Side-chain swaps in an antibody against a Dyella HMA domain-containing protein

Our target is an HMA domain-containing protein from Dyella, or possibly one domain of it.

Target sequence: MRLYTRVLIAAKPETYSQAETDELRSTIASAPGIEEIASVSKHFKGGYDVVVQLTEDSVESFLGFLWKAGYRSAI

Its site has a helical part, including Glu60, Leu63, Gly64, Trp67 and Lys68. Strands contribute Leu8, Ile9, Ala10, His43 and Gly46, and loops add Lys45 and the stretch from Arg72 to Ile75. Our binder is an antibody Fv, numbered sequentially along each chain.

Starting design: VH: EVKLVESGGGLVQPGGSLSLSCAASGFTFSTSNMTWVRQPPGKALEWLALIFGVDEGETTEYSASVKGRFTISRDNSQSILYLQMNALRAEDSATYYCTRQKLSNKSKEYWGQGTTLTVSS VL: DIQMTQSPASLSVSVGETVTITCRATKNIVFMLAWYQQKQGRSPQLLVYADDNLADGVPSRFSGSGSGTQFSLRINSLQSEDFGNYYCQHNYEDPLTFGGGTKLEIK

Folding the sequences together gives this model.
């Protein structure tokens, strides 16, 4: 089952350059269970508010992948 | 029903070694991030180590206080988490907990009941 | 390492009161602040993750708030089962340090 899921992602750098956003998108696109990146936007607390489509069974693997890549994140 | 059961604690002399085990059941162990946390009597919690799930290559992270002395590992076929502790010191005396890390609203964080290590001569 | 300073270290309150416990970090924490409750003789239980998300089964009288370097746990309408120790922990970068704890005693 595929679900649109909101992911809160802590930024590695404190700035939101296009290069940083492109790196984040590339990392997410490589993650297990990813079907679609629907949006990537700045969050007012810092970091990113990201909406992805994931297979339901992949949520924990997806977050583990991001954590290992240095993107602390939560759903 | 999720269960985490630590075992292997006891009394050890300074400089000694001990291996802790944590038997897990009721959840998919192989893909879960697992941690060890300790608490000396009457003191605060201290995070010790993390091991990632199989999808992240089971890589490990350690606190500076134990790096080089402790080794976290897992046996996914038996659903057992381990902590090998070497070169033990009096300040390592604590109750040791294994935990399943919560990363989303799709999982719960669980803690075992703990196993107690006392290091004294 | 990021150090977490909790205040107060202890407090004594009556059932029905509202309490606020604070946690201050030495570095900005983005999204990755958790709160735990530990009753005497028991293992810790997660209350709040990702700053302000209640863990499953946690009563709505608990709430997390804050951002940056300052975070709070609020307990409305305190119940007798709420006494014990409370810890914050960040999950922002290794090591995942805990605060020093806050002991909540019921008068």
């Amino acid at each position: 089952m595929r679900l649109y899921t909101r992911v809160l992602i802590a930024a590695k750098p404190e700035t939101y350059s296009q290069a940083e956003t492109d790196e984040l998108r590339s990392t997410i696109a490589s993650a297990p269970g990813i079907e679609e990146i629907a949006s990537v936007s700045k969050h007012f607390k810092g970091g990113y508010d990201v909406v992805v489509q994931l297979t339901e069974d992949s949520v924990e693997s997806f977050l583990g992948f991001l954590w290992k890549a240095g993107y602390r994140s939560a759903i | 029903e999720v269960k985490l059961v630590e075992s292997g604690g006891g009394l050890v002399q300074p400089g000694g070694s001990l291996s802790l085990s944590c038997a897990a059941s009721g959840f998919t162990f192989s893909t879960s991030n697992m941690t060890w946390v300790r608490q000396p009597p009457g003191k605060a919690l201290e995070w010790l180590a993390l091991i990632f799930g199989v999808d992240e290559g089971e890589t490990t992270e350690y606190s500076a206080s134990v790096k080089g002395r402790f080794t976290i590992s897992r046996d996914n076929s038996q659903s057992i988490l381990y902590l090998q502790m070497n070169a033990l010191r009096a300040e390592d005396s604590a109750t040791y907990y294994c935990t399943r890390q919560k990363l989303s609203n799709k999982s719960k964080e669980y803690w075992g009941q703990g196993t107690t290590l006392t290091v004294s001569s | 390492d990021i150090q977490m300073t909790q205040s107060p270290a202890s407090l004594s309150v009556s059932v029905g009161e509202t309490v606020t416990i604070t946690c201050r970090a030495t570095k900005n924490i983005v999204f990755m602040l958790a709160w735990y409750q530990q009753k005497q003789g028991r293992s810790p239980q997660l209350l709040v993750y990702a700053d302000d998300n209640l863990a499953d089964g946690v009563p709505s009288r608990f709430s997390g708030s804050g951002s940056g370097t300052q975070f709070s746990l609020r307990i409305n309408s305190l119940q007798s089962e709420d006494f014990g120790n409370y810890y914050c922990q960040h999950n922002y970068e290794d090591p995942l340090t805990f605060g020093g704890g806050t002991k909540l005693e019921i008068k």

Every structure and binding effect here comes from computation, not measurement. Each mutant is built on, and compared with, the best design so far, which we call the parent.

1. We begin with light-chain Asn91Asp. The asparagine rests against the target's Trp67 and hydrogen-bonds to Arg72 through its backbone. The swap is predicted to weaken binding. Aspartate keeps both contacts, so they don't explain the loss.

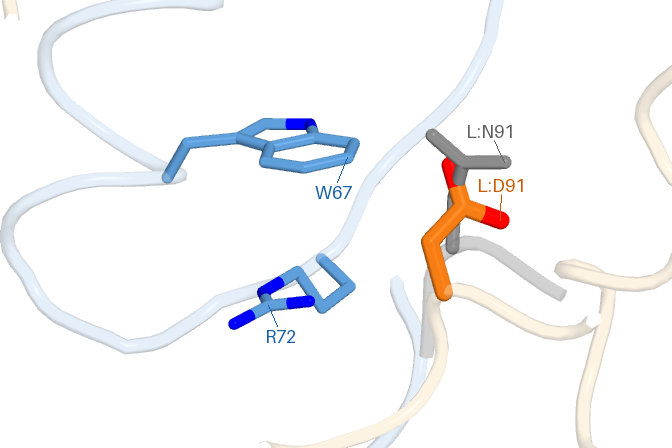
Light-chain Asn91Asp beside the target's Trp67 and Arg72, with the old side chain gray, the new one orange and target residues blue. Here and below, any dashes link polar atoms that lie close in one sampled model; the discussion ignores those that don't recur across predictions.

2. Heavy-chain Asn33Leu changes a CDR-H1 residue with no steady hold on the target. This is predicted to strengthen binding, and the mutant becomes the parent. Leucine packs against the target's Trp67, and heavy-chain Asn105 gains a backbone hydrogen bond with the target's Ile75. Covering more of the broad tryptophan ring probably helps.

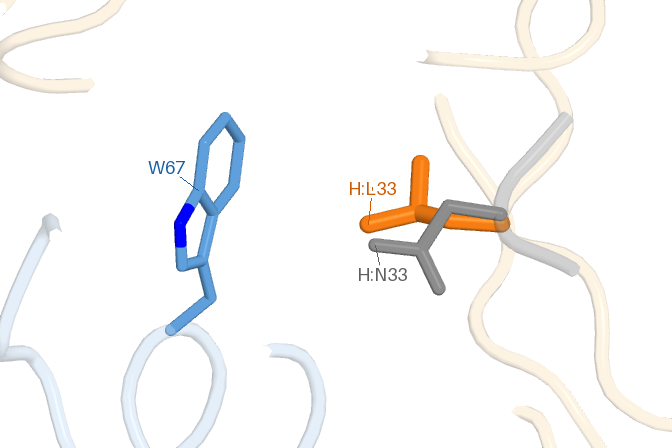
Heavy-chain Asn33Leu with the target's Trp67.

3. Light-chain Val30Ala trims a CDR-L1 side chain lying against the target's Ala10 and Gly46. Predicted binding hardly moves, so the parent stays. Alanine retains only Gly46, but neighboring light-chain Phe31 picks up Ala10, perhaps compensating.

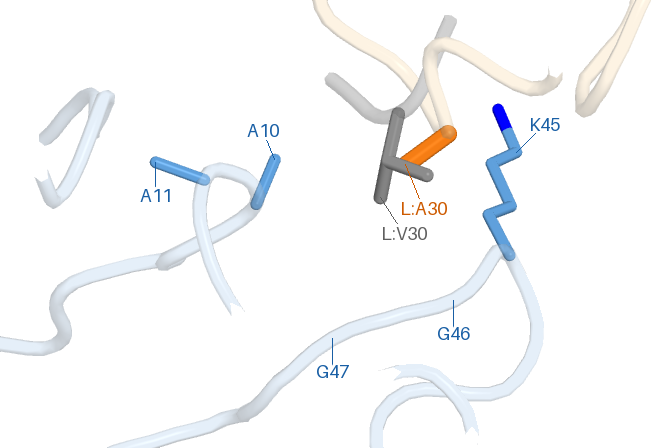
Light-chain Val30Ala near the target's Ala10, Lys45 and Gly46.

4. In heavy-chain Leu33Arg/Arg100Gly, the leucine sits on the target's Trp67 and the arginine only grazes Glu60. The pair leaves predicted binding about level and is not kept. Heavy-chain Arg33 still packs on Trp67, while Gly100 makes no steady contact. Elsewhere, CDR-H3 trades contacts with Trp67 and Ile75 for ones with Glu60. Reaching the ring from position 33 may matter more than being leucine.

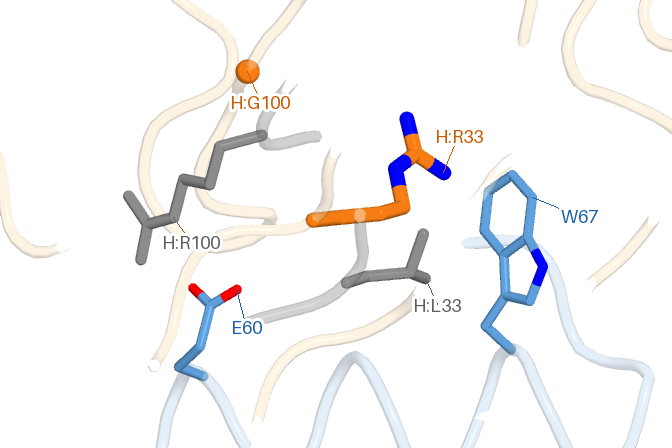
Heavy-chain Leu33Arg/Arg100Gly with the target's Glu60 and Trp67.

5. Light-chain Ala50His enlarges a CDR-L2 residue that just brushes the target's Ala74. No real change in binding is predicted. Histidine packs against Ala74, but light-chain Met32 leaves the target's Trp67 and light-chain Asp51 loses its salt bridge to Lys45, possibly cancelling the gain.

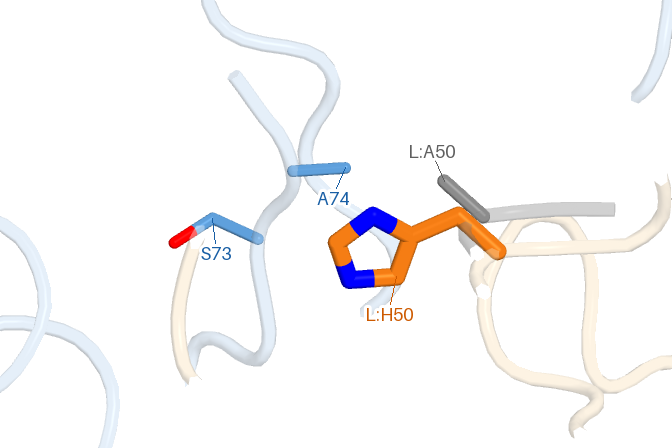
Light-chain Ala50His beside the target's Ser73 and Ala74.

6. Light-chain Val30Gly removes the side chain that meets the target's Ala10 and Gly46. Binding is predicted to stay much the same. Glycine only skims the target's Lys45. Light-chain Phe31 and Met32 take up Ala10, though Phe31 leaves His43 and Lys45. Apparently neighbors can cover for the valine.

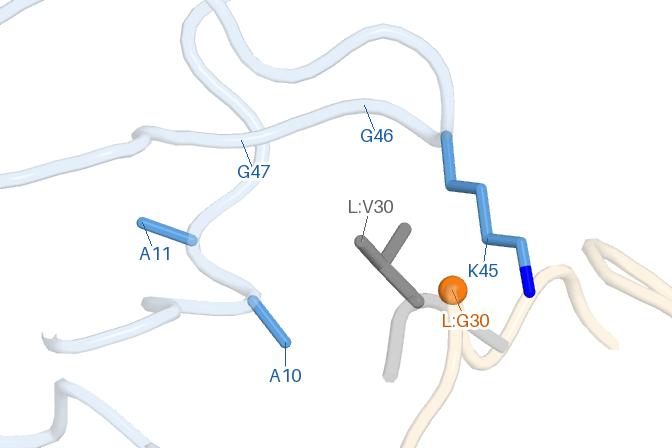
Light-chain Val30Gly near the target's Ala10, Lys45 and Gly46.

7. Heavy-chain Leu103Met takes us to CDR-H3, where leucine lies across the target's Leu63 and Trp67. The predicted effect is neutral. Methionine keeps both contacts and adds a backbone hydrogen bond with the target's Ile75. One greasy side chain seems to serve as well as another.

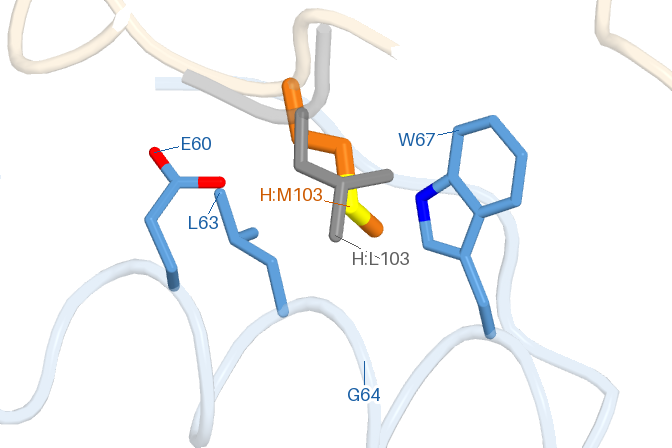
Heavy-chain Leu103Met with the target's Leu63 and Trp67.

8. Light-chain Phe31Tyr adds a hydroxyl to a ring nestled among the target's Leu8, Ile9, His43 and Lys45. It is predicted to weaken binding. Yet tyrosine keeps those contacts, adds Ala10, and hydrogen-bonds to His43 and the backbone of Gly46. Perhaps these bonds don't repay the cost of taking the hydroxyl out of water.

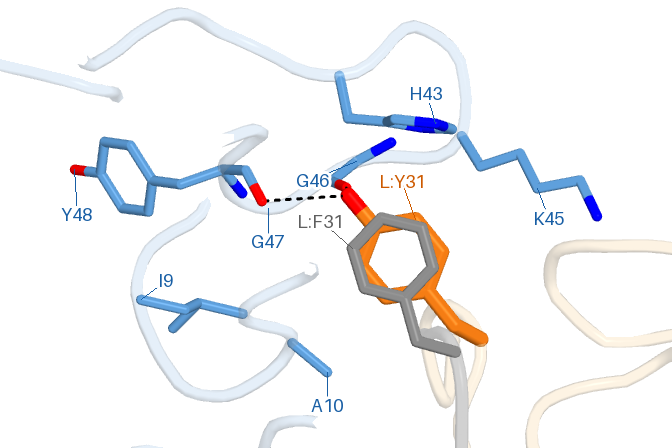
Light-chain Phe31Tyr among the target's Ile9, Ala10, His43, Lys45 and Gly46.

9. Next comes heavy-chain Leu103Phe/light-chain Tyr92Phe. The leucine touches the target's Leu63 and Trp67, and the tyrosine touches Ala10. Predicted binding is essentially unchanged. Both phenylalanines preserve that packing. Heavy-chain Phe103 also reaches the target's Glu60 and bonds to the Ile75 backbone, as heavy-chain Asn105 lets go. The nonpolar contacts survive, which may be what counts.

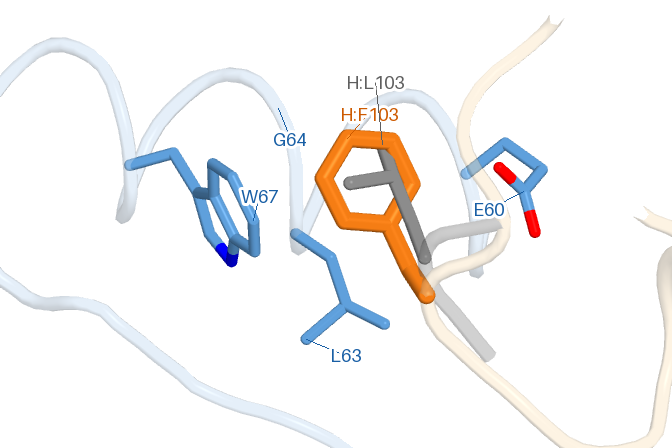
Heavy-chain Leu103Phe with the target's Glu60, Leu63 and Trp67.

10. Heavy-chain Gly57Asp puts a charge at a CDR-H2 position with no steady target contact. It makes little predicted difference, and we keep the parent. Aspartate forms a salt bridge with the target's Lys68, but such pairs often earn little when water competes for both charges.

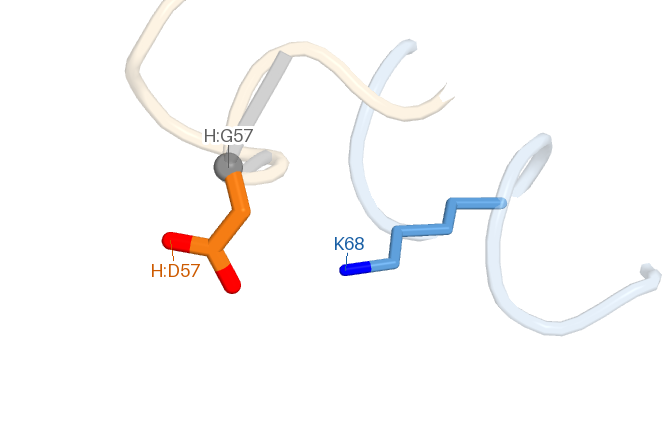
Heavy-chain Gly57Asp with the target's Lys68.

11. Heavy-chain Phe52Lys replaces a CDR-H2 ring that leans on the target's Trp67 and Lys68. This swap is predicted to weaken binding severely. The mutant cannot be placed on the target with confidence, so its contacts are unknown. Losing aromatic packing while setting a positive charge near Lys68 is a plausible cause.

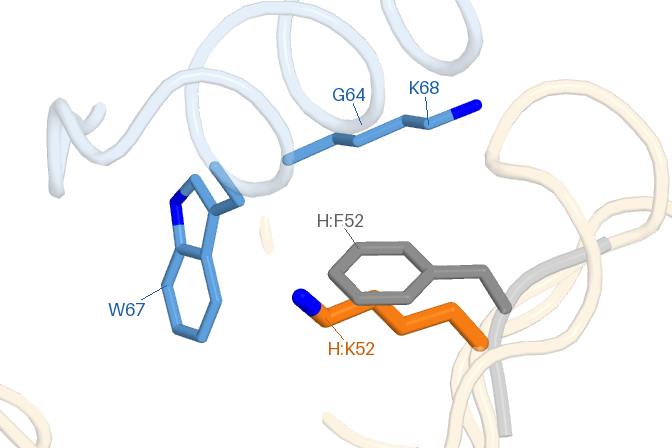
Heavy-chain Phe52Lys near the target's Gly64, Trp67 and Lys68.

12. In heavy-chain Thr59Arg/Ser107Arg, the threonine touches the target's Lys68 and the serine hydrogen-bonds to Glu60. Together they are predicted to weaken binding. Heavy-chain Arg107 makes a salt bridge with Glu60, but heavy-chain Ser104 loses its bond there, and heavy-chain Arg59 sits close to the like-charged Lys68. Repulsion may contribute, though we cannot separate the swaps.

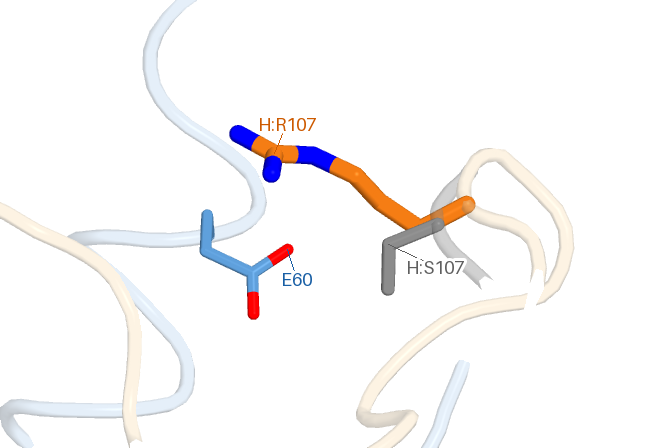
Heavy-chain Ser107Arg with the target's Glu60.

13. Light-chain Asp94Met alters a CDR-L3 residue salt-bridged to the target's Arg72. The prediction is weaker binding. Methionine scarcely reaches the arginine and cannot balance its charge, which suggests this ion pair is worth having.

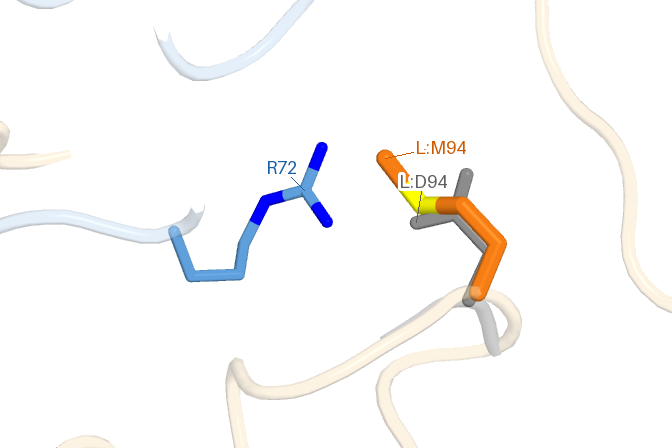
Light-chain Asp94Met with the target's Arg72.

14. Now take heavy-chain Asn105Asp/light-chain Asp52Leu. The asparagine packs against the target's Ile75 and shares a backbone hydrogen bond with it, while the aspartate pairs with Lys45. The combination is predicted to strengthen binding and becomes the parent. Heavy-chain Asp105 has no steady contact, and light-chain Leu52 hardly meets Lys45. Elsewhere, heavy-chain Thr59 gains a hydrogen bond to the target's Lys68, and light-chain Phe31 and Met32 settle onto Ala10, with Met32 leaving Trp67. The benefit may lie in this resettling, and neither swap alone can claim it.

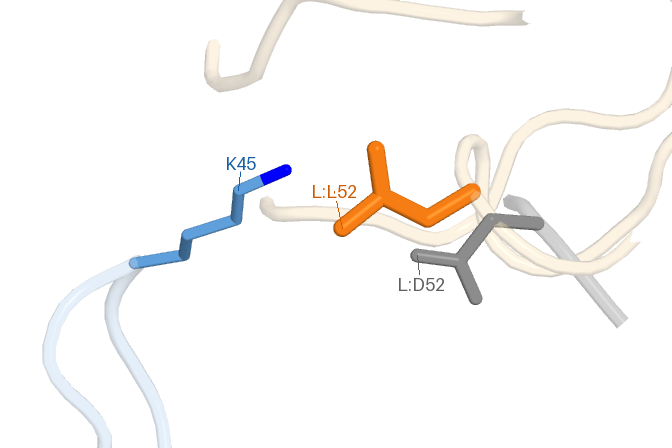
Light-chain Asp52Leu with the target's Lys45.

15. Light-chain Val30Ala/Asn91Asp combines two earlier swaps. In this parent, valine contacts the target's Ala10 and Gly46, and asparagine only grazes Arg72. The mutant is predicted to weaken binding sharply. Light-chain Ala30 makes only glancing contacts, and Asp91 packs against the target's Trp67. Hydrogen bonds from heavy-chain Thr59 to Lys68 and light-chain Gly66 to Lys45 disappear. Asp91 is a suspect given mutant 1, but the parent differs and the blame may be shared.

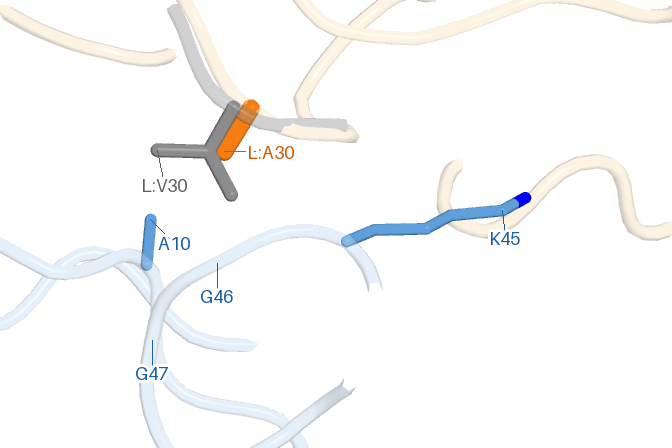
Light-chain Val30Ala near the target's Ala10, Lys45 and Gly46.

16. Heavy-chain Glu56Leu changes a CDR-H2 residue that lies against the target's Gly64 and Lys68, with a backbone hydrogen bond to the latter. Predicted binding weakens greatly. Leucine keeps that bond and Gly64, but packs on the target's Phe65 instead of Lys68. Heavy-chain Thr59 loses its bond to Lys68, and light-chain Phe31 leaves His43. The glutamate's charge probably helps hold this loop beside the lysine.

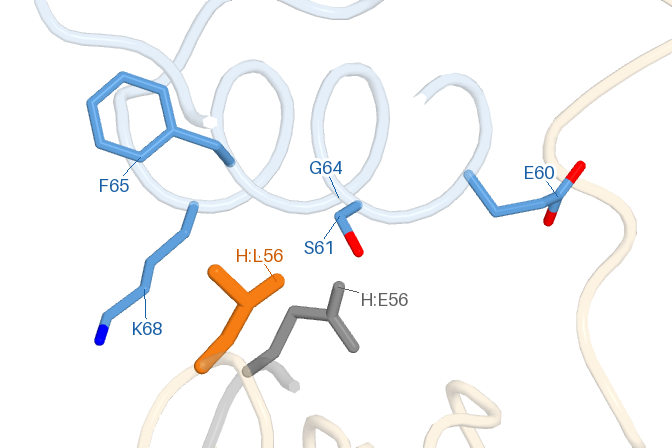
Heavy-chain Glu56Leu near the target's Gly64, Phe65 and Lys68.

17. Heavy-chain Glu56Leu/light-chain Asn91Asp changes both the glutamate on the target's Gly64 and Lys68 and the asparagine brushing Arg72. It is predicted to weaken binding, though less than Glu56Leu alone. Leucine again turns to the target's Phe65, while aspartate now forms a salt bridge with Arg72. That bridge may soften the loss, although several other contacts shift too.

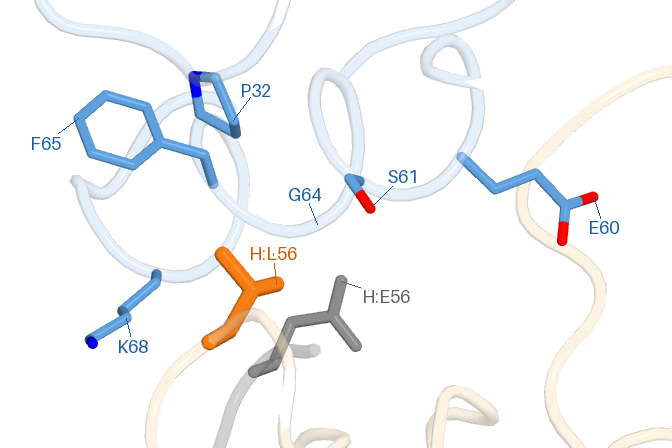
Heavy-chain Glu56Leu among the target's Glu60, Gly64, Phe65 and Lys68.

The best design is mutant 14, carrying heavy-chain Asn33Leu/Asn105Asp and light-chain Asp52Leu. It is predicted to bind far more strongly than the start, with a confidently modelled interface.

Final design: VH: EVKLVESGGGLVQPGGSLSLSCAASGFTFSTSLMTWVRQPPGKALEWLALIFGVDEGETTEYSASVKGRFTISRDNSQSILYLQMNALRAEDSATYYCTRQKLSDKSKEYWGQGTTLTVSS VL: DIQMTQSPASLSVSVGETVTITCRATKNIVFMLAWYQQKQGRSPQLLVYADLNLADGVPSRFSGSGSGTQFSLRINSLQSEDFGNYYCQHNYEDPLTFGGGTKLEIK

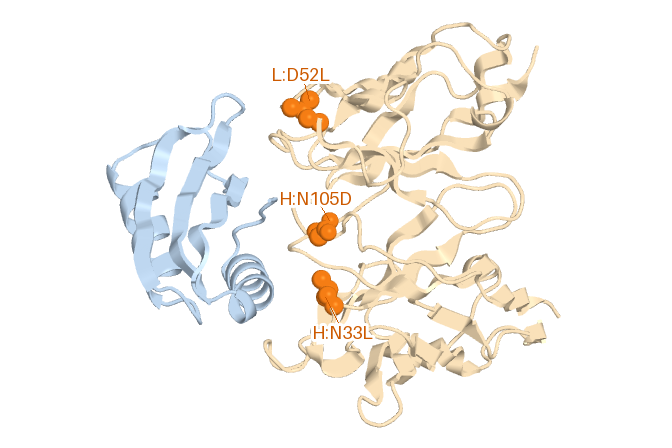
The final complex, with the target pale blue, the binder pale orange and side chains that differ from the start as orange spheres.

So what does this target want? The predictions favor covering its Trp67 with Leu33 and Phe52 of the heavy chain, plus a sizable nonpolar residue at heavy-chain 103, where leucine, methionine and phenylalanine all serve. They favor acids at heavy-chain 56, beside the target's Lys68, and light-chain 94, opposite Arg72. Heavy-chain Thr59 and Ser104 supply hydrogen bonds to the target's Lys68 and Glu60. The strand patch around Ile9 and His43 suits phenylalanine at light-chain 31, while light-chain 30 tolerates trimming on its own.

The predictions argue against positive charge near the target's Lys68, a hydroxyl on light-chain Phe31, nonpolar replacements for those two acids and, in most settings tried, aspartate at light-chain 91. An extra hydrogen bond or salt bridge is not enough by itself to promise stronger predicted binding.